# Design review: a nanobody against a Chloroflexota cohesin domain

The site on this cohesin domain-containing protein from Chloroflexota posed a problem of mixed chemistry. Acidic side chains lay among hydrophobic ones, and its loops exposed backbone groups that would need new partners if shielded from water. The binder was a 117-residue nanobody (VHH), numbered here sequentially along its chain, as is the target.

Target sequence: MQGTHFTVSYHTAGNLAANHSFIFKVPFDCQLIGVSAAASNASSGILDVGYTGALEAYVLNMDVGDSSVAAILDEPGDFVDDNFPHIAALTNIICTLDYDGAGGTAASDFTLVLTFTEG

Starting nanobody: QVQLAESGGGLVQPGGSLRLSCSASGGHFKHLIMGWYRQAPGKQRELVASIGPRSHHKTNYADSVKGRFTISRDNVEKRVYLEMNNLKPEDTAVYYCNADESREDYWGQGTQVTVSS

A model of the two together, with the target as the first chain:
């Protein structure tokens, strides 16, 4: 039986001047089934999602969207191992934003939403 | 580890065309940000074009090549291409394929492009 769906979200206001990390734990086993990311501008921002010791284990090089269209990863093939990642309880989940793609246009007003199922 | 190999460089007259190819092995190719850089003698290496991962259509071009160069990728064959049209002498450089994985850059050995009469 599929568990409940829930989301974790983050927002960082303003023009970003440095890379950002967003870190959290989920206290039960879960599966990551969606990642949505957007800035208020057409930026060069790049998002990775993983855990301590493997920062891109789930998502590698996700382009962020803009004020017109948010980016979304929502199919198994969008994730590194071609499957929705199973994540054990208390895994130290880390989302890492390269705010400007190493010399590109910095992201502004960044929003991130991760969608999970319990189980 | 990602291994990259470029091909397709050569000598061409001004106004001519070339197609560069980069083959990749290792890593998670479809999730890599791929790109082409170039370096002329005595100059710093500069971005020519980049292309985002997966089925994403996000591409970036240096102003000096917009409208003349087109980057593309084939995720099945693990190849990246640079179609160069209307070549000018100032396009003369060694062209390098680049891949970005885990904030590490991987580079090929380069292929020489020379635009001269």
């Amino acid at each position: 039986m599929q568990g409940t769906h829930f989301t974790v979200s983050y927002h960082t206001a303003g023009n970003l001047a440095a890379n950002h990390s967003f870190i959290f734990k989920v206290p039960f086993d879960c599966q990551l089934i969606g990642v949505s990311a957007a800035a208020s501008n057409a930026s060069s921002g790049i998002l990775d999602v993983g855990y301590t010791g493997a920062l891109e284990a789930y998502v590698l090089n996700m382009d962020v969207g803009d004020s017109s269209v948010a980016a979304i990863l929502d199919e198994p093939g969008d994730f590194v191992d071609d499957n929705f990642p199973h994540i054990a309880a208390l895994t130290n989940i880390i989302c890492t934003l390269d705010y400007d793609g190493a010399g590109g246009t910095a992201a502004s007003d960044f929003t991130l939403v991760l969608t999970f199922t319990e189980g | 580890q990602v291994q990259l190999a470029e091909s397709g460089g050569g000598l061409v007259q001004p106004g001519g065309s070339l197609r560069l190819s980069c083959s990749a092995s290792g890593g998670h190719f479809k999730h890599l940000i791929m790109g082409w850089y170039r370096q002329a003698p005595g100059k710093q290496r500069e971005l020519v074009a980049s292309i985002g991962p997966r089925s994403h259509h996000k591409t970036n071009y240096a102003d000096s090549v917009k409208g003349r160069f087109t980057i593309s990728r084939d995720n099945v064959e693990k190849r990246v291409y640079l179609e160069m049209n209307n070549l000018k002498p100032e396009d003369t450089a060694v062209y390098y394929c680049n891949a970005d994985e885990s904030r590490e850059d991987y580079w090929g050995q380069g292929t020489q492009v020379t635009v001269s009469s």

All the structures and binding outcomes below came from computation, and none from experiment. In each round a script made one or more substitutions in the working design, the best so far, and the variant was compared with it.

## CDR1 and CDR2 around the target's Asn61

Round 1 tried R54L in CDR2. The binder's Arg54 had hydrogen-bonded to the backbone of the target's Leu60 and Asn61 and rested against its Asp78. The variant came out behind in the prediction. Leucine still reached Asp78, and the binder's Arg103 picked up the target's Asp98, but the backbone bonds were gone, a likely cost of a side chain that cannot donate them.

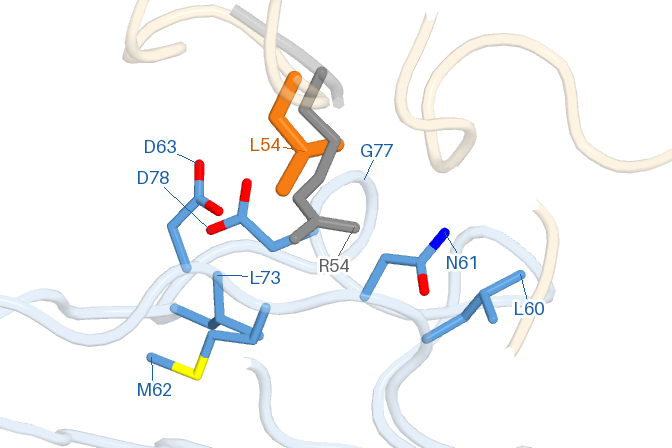
R54L near the target's Leu60, Asn61 and Asp78, with the old side chain gray, the new one orange and target residues blue. In every panel, a dashed line is a polar contact in that particular model; the description keeps to bonds found in a majority of the models.

Round 2 made P53V, replacing a CDR2 proline that lay against the target's Asn61. The predicted loss was large. No reliable bound arrangement emerged; proline restricts the backbone, and may have held the neighbouring Arg54 in position.

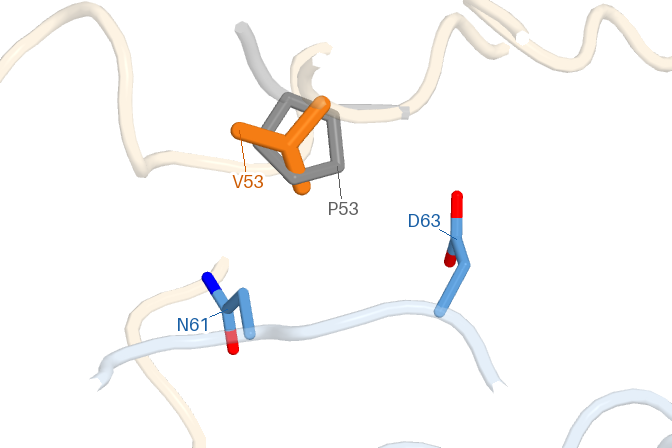
P53V beside the target's Asn61 and Asp63.

In round 3, I33P changed a CDR1 residue in contact with the target's Ile46 and Asn61. It was predicted to be harmful. The binder's placement became uncertain, perhaps because proline offers less hydrophobic reach and lacks a backbone NH.

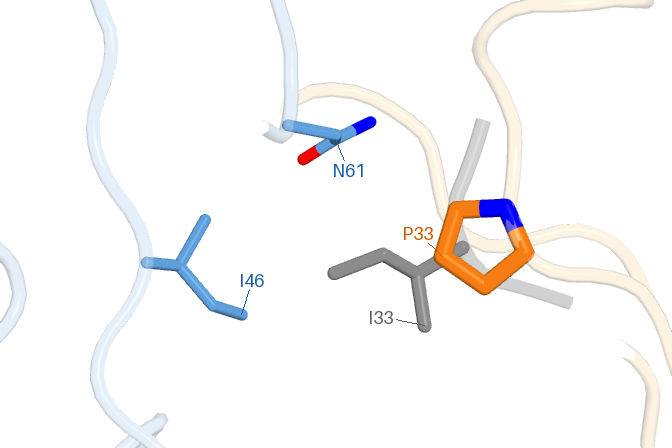
I33P with the target's Ile46 and Asn61.

Round 4 combined R54N + H56E + R103S. Arg54 had bonded to the target's backbone, the binder's His56 had no lasting contact, and Arg103 in CDR3 only grazed the target's Asp48, Leu55 and Thr96. The combination fell far behind in the prediction. It gave no dependable complex. Removing arginines and adding a carboxylate plausibly suited this acidic surface poorly, though no single substitution could be blamed.

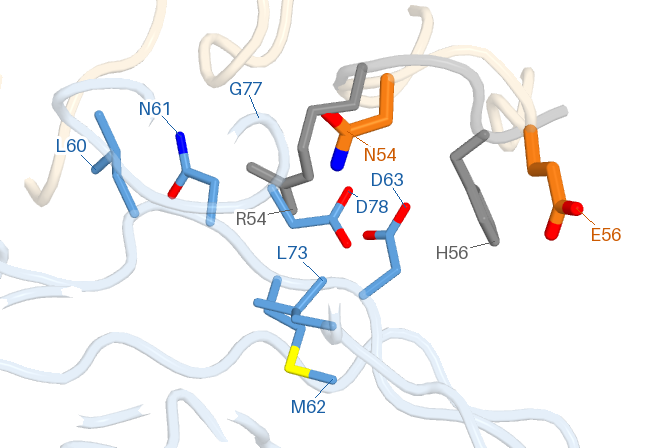
R54N + H56E near the target's Leu60, Asn61, Asp63 and Asp78.

Round 5 tested L32I, at a CDR1 position that only brushed the target's Leu60 and Asn61. The result was a predicted loss, with the docking left unresolved. Such light contacts did not explain it; branching closer to the backbone may have disturbed the loop.

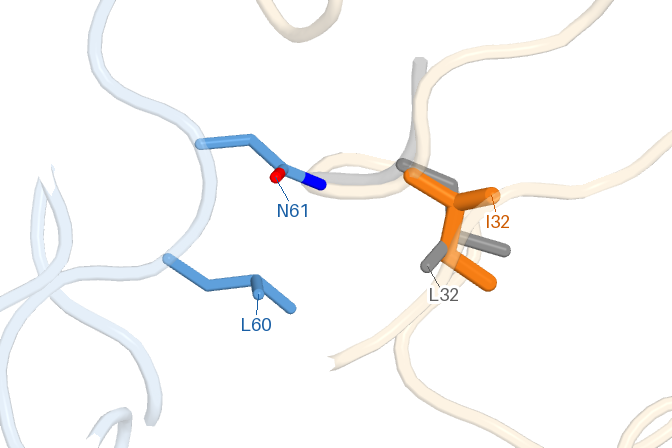
L32I beside the target's Leu60 and Asn61.

Round 6 put I33T at the isoleucine that met the target's Ile46 and Asn61. This was predicted to be damaging, and the model settled on no clear binding mode. Threonine keeps the branching but is smaller and more polar, so this result and the proline one both suggested a need for isoleucine's hydrophobic bulk.

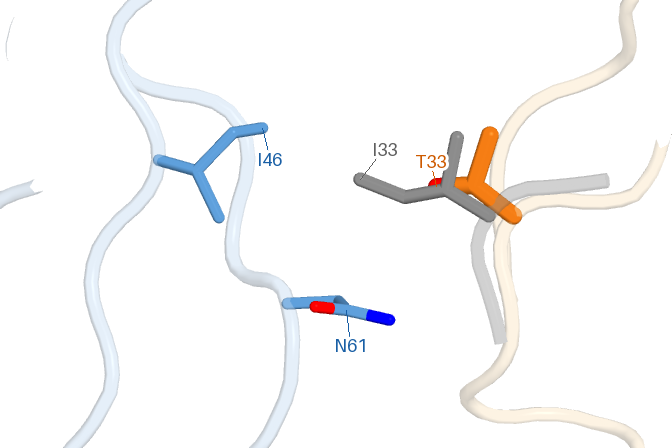
I33T with the target's Ile46 and Asn61.

## Charged positions in CDR3 and CDR2

Round 7 introduced D105N in CDR3, where the aspartate had no persistent contact with the target. The variant came out ahead in the prediction and became the working design. Asn105 also stayed clear of the target, but the binder's Arg103 now lay against the target's Asp98. Removing a negative charge may have eased repulsion or freed that arginine, although the same contact had appeared in round 1 without a gain.

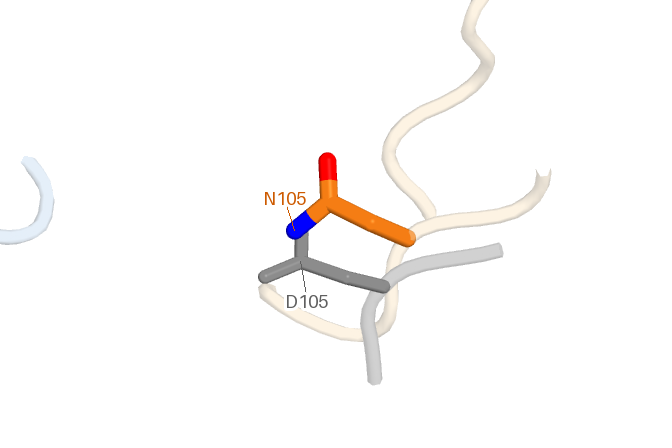
D105N, with no target residue close enough to be drawn.

Round 8 reversed a charge with R54E. The arginine had bonded to the backbone of the target's Leu60 and Asn61 and touched its Leu73 and Asp78. The substitution was predicted to be severely damaging, and no trustworthy complex formed. Glutamate cannot donate to backbone carbonyls and would probably be repelled by Asp78.

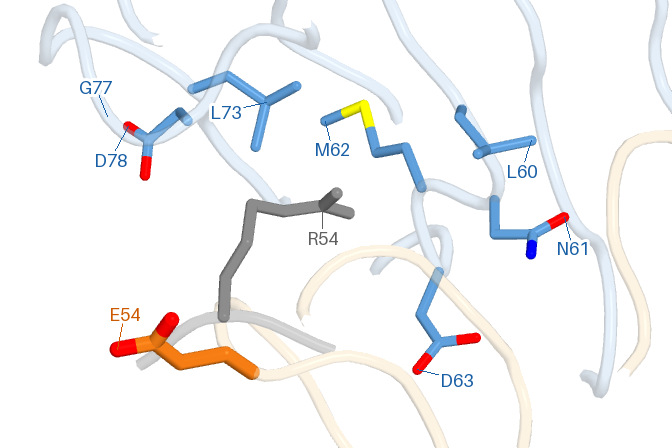
R54E among the target's Leu60, Asn61, Leu73 and Asp78.

Round 9 made R103Y. In the working design, Arg103 formed salt bridges with the target's Asp48 and Asp98 and also leaned on the latter. Tyrosine came out behind in the prediction. It kept the contact with Asp98 but neither salt bridge, suggesting that charge mattered here beyond bulk.

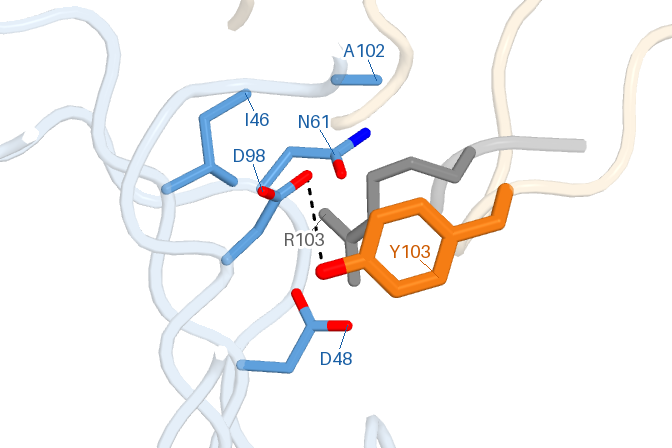
R103Y near the target's Asp48 and Asp98.

Round 10 brought E101Y to a CDR3 glutamate that rested on the target's Leu60. It was predicted to be advantageous and was carried forward alongside D105N. The tyrosine lay against the target's Leu60 and Glu56 and hydrogen-bonded to Glu56. An aromatic ring probably covered the leucine better, while a hydroxyl replaced a like charge near the target's carboxylate.

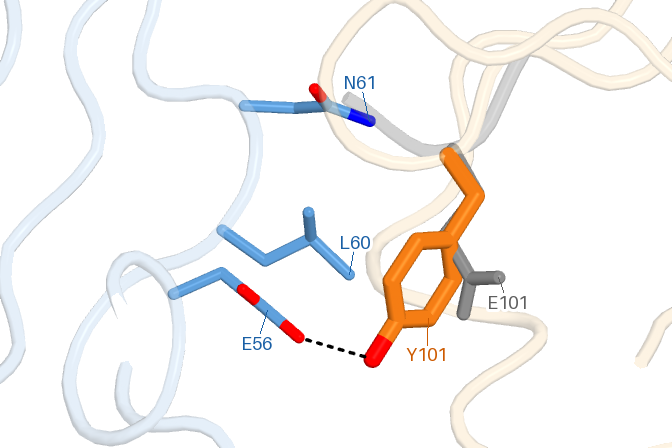
E101Y with the target's Glu56, Leu60 and Asn61.

In round 11, S102G removed a binder side chain that hydrogen-bonded to the target's Asp48, at a position whose backbone bonded to the target's Asn61. The prediction was a loss. Glycine only skimmed the surface, and the binder's Tyr101 lost its bond to the target's Glu56. A new bond from the binder's His28 to the backbone of the target's Val80 apparently did not compensate for the looser CDR3.

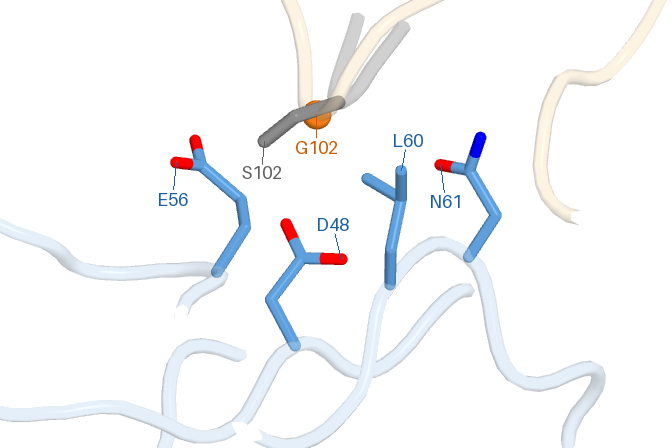
S102G near the target's Asp48, Glu56, Leu60 and Asn61.

## The Asp63 edge and the Ile46–Asp98 patch

Round 12 tried K58R in CDR2, where the lysine lay against the target's Asp63. It was predicted to be tolerated, with essentially no change, and was not kept. Arginine added a salt bridge to Asp63 and hydrogen bonds to the backbone of the target's Ser43, Gly45 and Val64. The richer contacts did not explain the flat result; they may only have repaid the cost of displacing water.

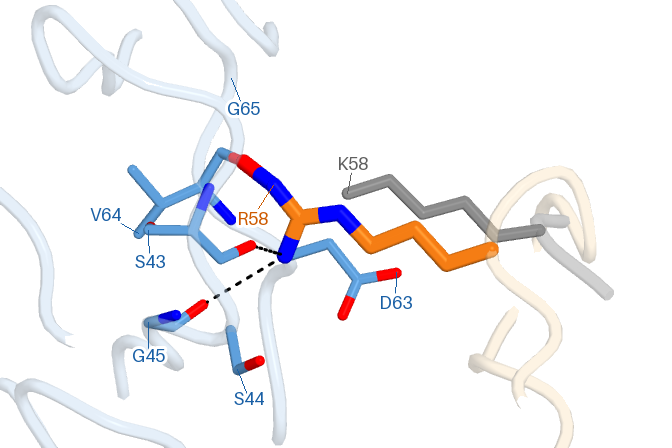
K58R beside the target's Ser43, Gly45, Asp63 and Val64.

Round 13 combined I33V + R54Y + R103K. Ile33 had touched the target's Asn61, Arg54 had engaged its Leu60, Asn61 and Asp78, and Arg103 had paired with its Asp48 and Asp98. A large predicted loss followed, with no credible placement of the binder. Losing Arg54 was a plausible contributor given rounds 1 and 8, but the substitutions were not separated.

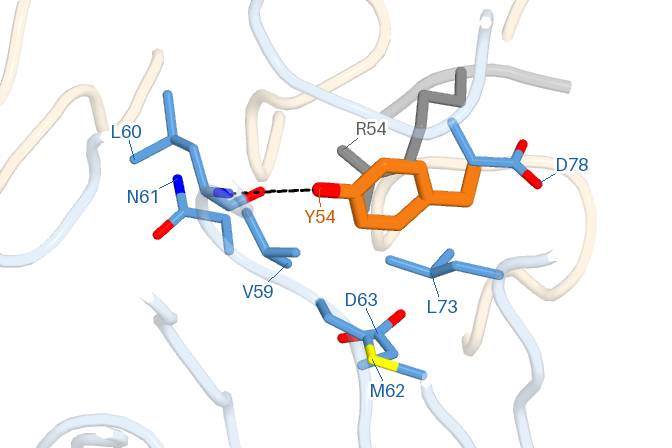
R54Y near the target's Leu60, Asn61 and Asp78.

Round 14 tested D100A. The binder's Asp100 had contacted the target only through a backbone hydrogen bond to Asn61. Alanine was predicted to be harmful. That bond survived, but the binder's Tyr101 lost its bond to the target's Glu56, and Arg103 lost its salt bridge to Asp48 and its packing on Asp98. The aspartate may have organized CDR3, and alanine offered nothing in exchange.

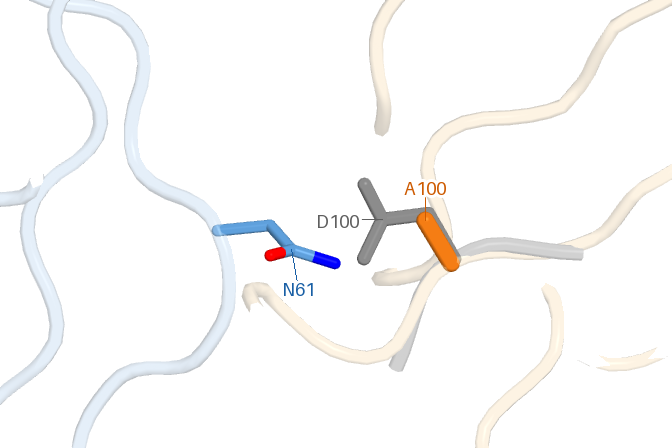
D100A beside the target's Asn61.

Round 15 joined K58R + D100R + S102G. Lys58 had rested on the target's Asp63, the backbones of Asp100 and Ser102 had bonded to its Asn61, and the serine had also bonded to its Asp48. The set came out ahead in the prediction and entered the working design.

Arg58 formed a salt bridge with the target's Asp63 and bonded to its Ser43 backbone. Arg100 lay along the target's Ile46 and paired with its Asp98, and both Arg100 and Gly102 kept the backbone bonds to Asn61. The binder's His28 gained a bond to the target's Val80 backbone, while the Tyr101 bond to Glu56 and the Arg103 bridge to Asp48 disappeared. Since K58R alone had been neutral and S102G unfavorable, D100R was a plausible driver, but it was never tried alone and the substitutions may have cooperated.

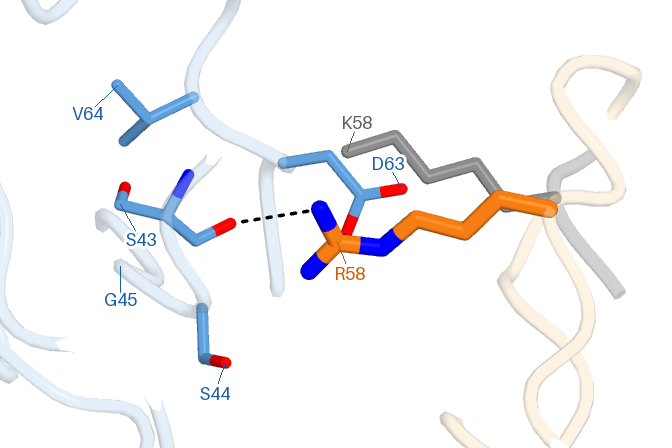
K58R with the target's Ser43, Gly45, Asp63 and Val64.

Round 16 made R100N, replacing the arginine that touched the target's Ile46, Asn61 and Asp98. This gave a predicted loss. Asparagine retained only the backbone bond to Asn61, which suggested that arginine's length and charge both served this patch.

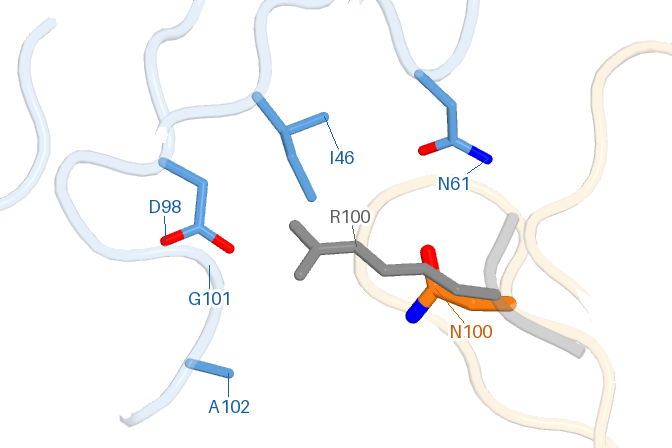
R100N near the target's Ile46, Asn61 and Asp98.

## The target's Leu60 loop and Gly77–Asp82 stretch

Round 17 tried H28Y + P53T + R54I. His28 had touched the target's Val80 and bonded to its backbone, Pro53 had met its Asn61, and Arg54 had engaged its Leu60, Asn61 and Asp78. The combination was predicted to be damaging. Tyr28 touched Val80 without the bond, Thr53 hardly reached Asn61, Ile54 made no lasting contact, and the binder's Arg58 no longer packed against the target's Asp63. CDR2 seemed to have loosened, though the cost could not be apportioned.

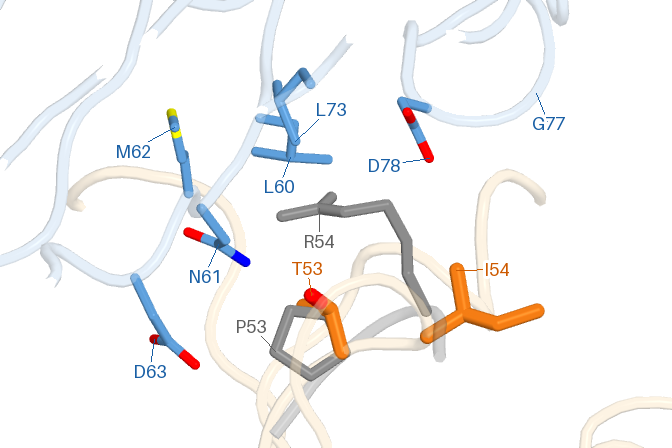
P53T + R54I near the target's Leu60, Asn61, Asp63 and Asp78.

Round 18 combined P53L + R100Y + Y101D. The proline had rested on the target's Asn61, the arginine had reached its Ile46, Asn61 and Asp98, and the tyrosine had covered its Glu56 and Leu60. The variant came out far behind in the prediction and had no well-defined bound position. A less constrained CDR2, a lost salt bridge and a carboxylate near Glu56 could each have contributed.

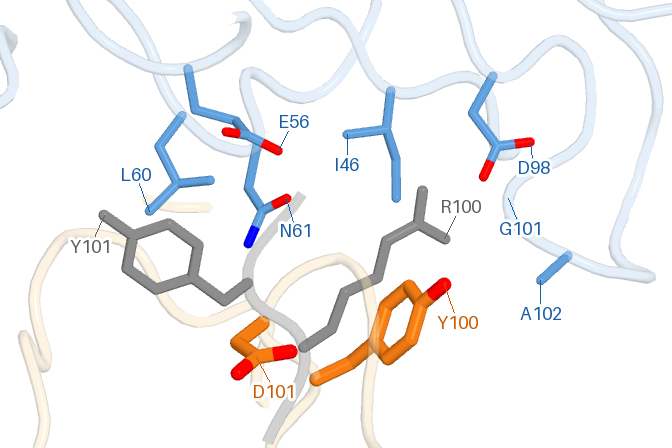
R100Y + Y101D with the target's Ile46, Glu56, Leu60 and Asp98.

Round 19 made K30R + R54G + Y101D. The binder's Lys30 had bonded to the backbone of the target's Gly77 and paired with its Asp82. Arg54 had engaged the target's Leu60, Asn61 and Asp78, and Tyr101 had lain on its Glu56 and Leu60. The set was predicted to be very harmful, and no convincing complex emerged. The changes at binder positions 54 and 101 could plausibly account for that, so little was learned about K30R.

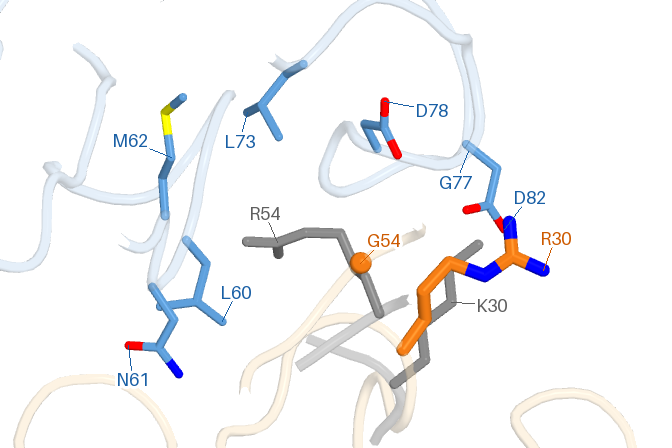
K30R + R54G near the target's Leu60, Asn61, Gly77, Asp78 and Asp82.

## The resulting interface

The best design overall came from round 15 and carried K58R + D100R + E101Y + S102G + D105N. It came out far ahead of the starting nanobody in the prediction, with a confidently modelled interface.

Final nanobody: QVQLAESGGGLVQPGGSLRLSCSASGGHFKHLIMGWYRQAPGKQRELVASIGPRSHHRTNYADSVKGRFTISRDNVEKRVYLEMNNLKPEDTAVYYCNARYGRENYWGQGTQVTVSS

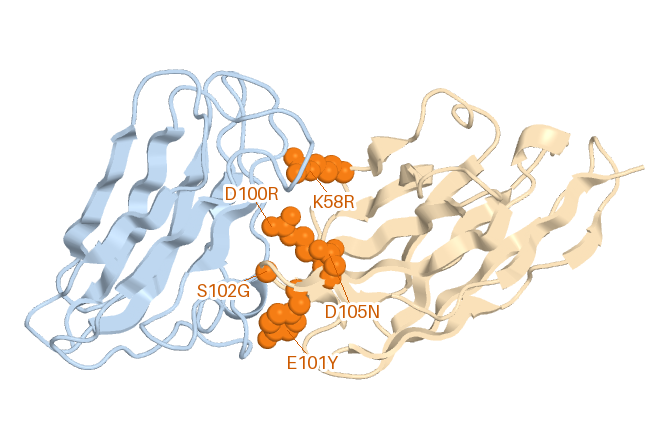
The whole final complex, with the target pale blue, the binder pale orange and side chains that differ from the start as orange spheres.

The predictions favored a binder built around the target's Leu60 and Asn61. The backbones of binder residues 31, 100 and 102 bonded to Asn61, while Arg54 donated to the target's backbone; every variant lacking that arginine fell behind. Proline was preferred at binder position 53, isoleucine at 33 against the target's Ile46, and leucine at 32 despite its light contact. The binder's His28, Lys30 and His31 covered the target's Gly77–Asp82 stretch, though none was tested alone.

In CDR3, the predictions favored an aromatic residue at 101 over the target's Leu60 and Glu56, a long cationic one at 100 reaching its Ile46 and Asp98, and a neutral amide over an acid at 105. Arginine was preferred to tyrosine at 103 when tested, and lysine and arginine served about equally at 58. Glycine at 102 was supported only in the company of Arg58 and Arg100. The predictions argued against adding acidic side chains, replacing Arg54 with a hydrophobic one, disturbing the conformation of CDR1 or CDR2, and assuming that extra contacts meant a gain.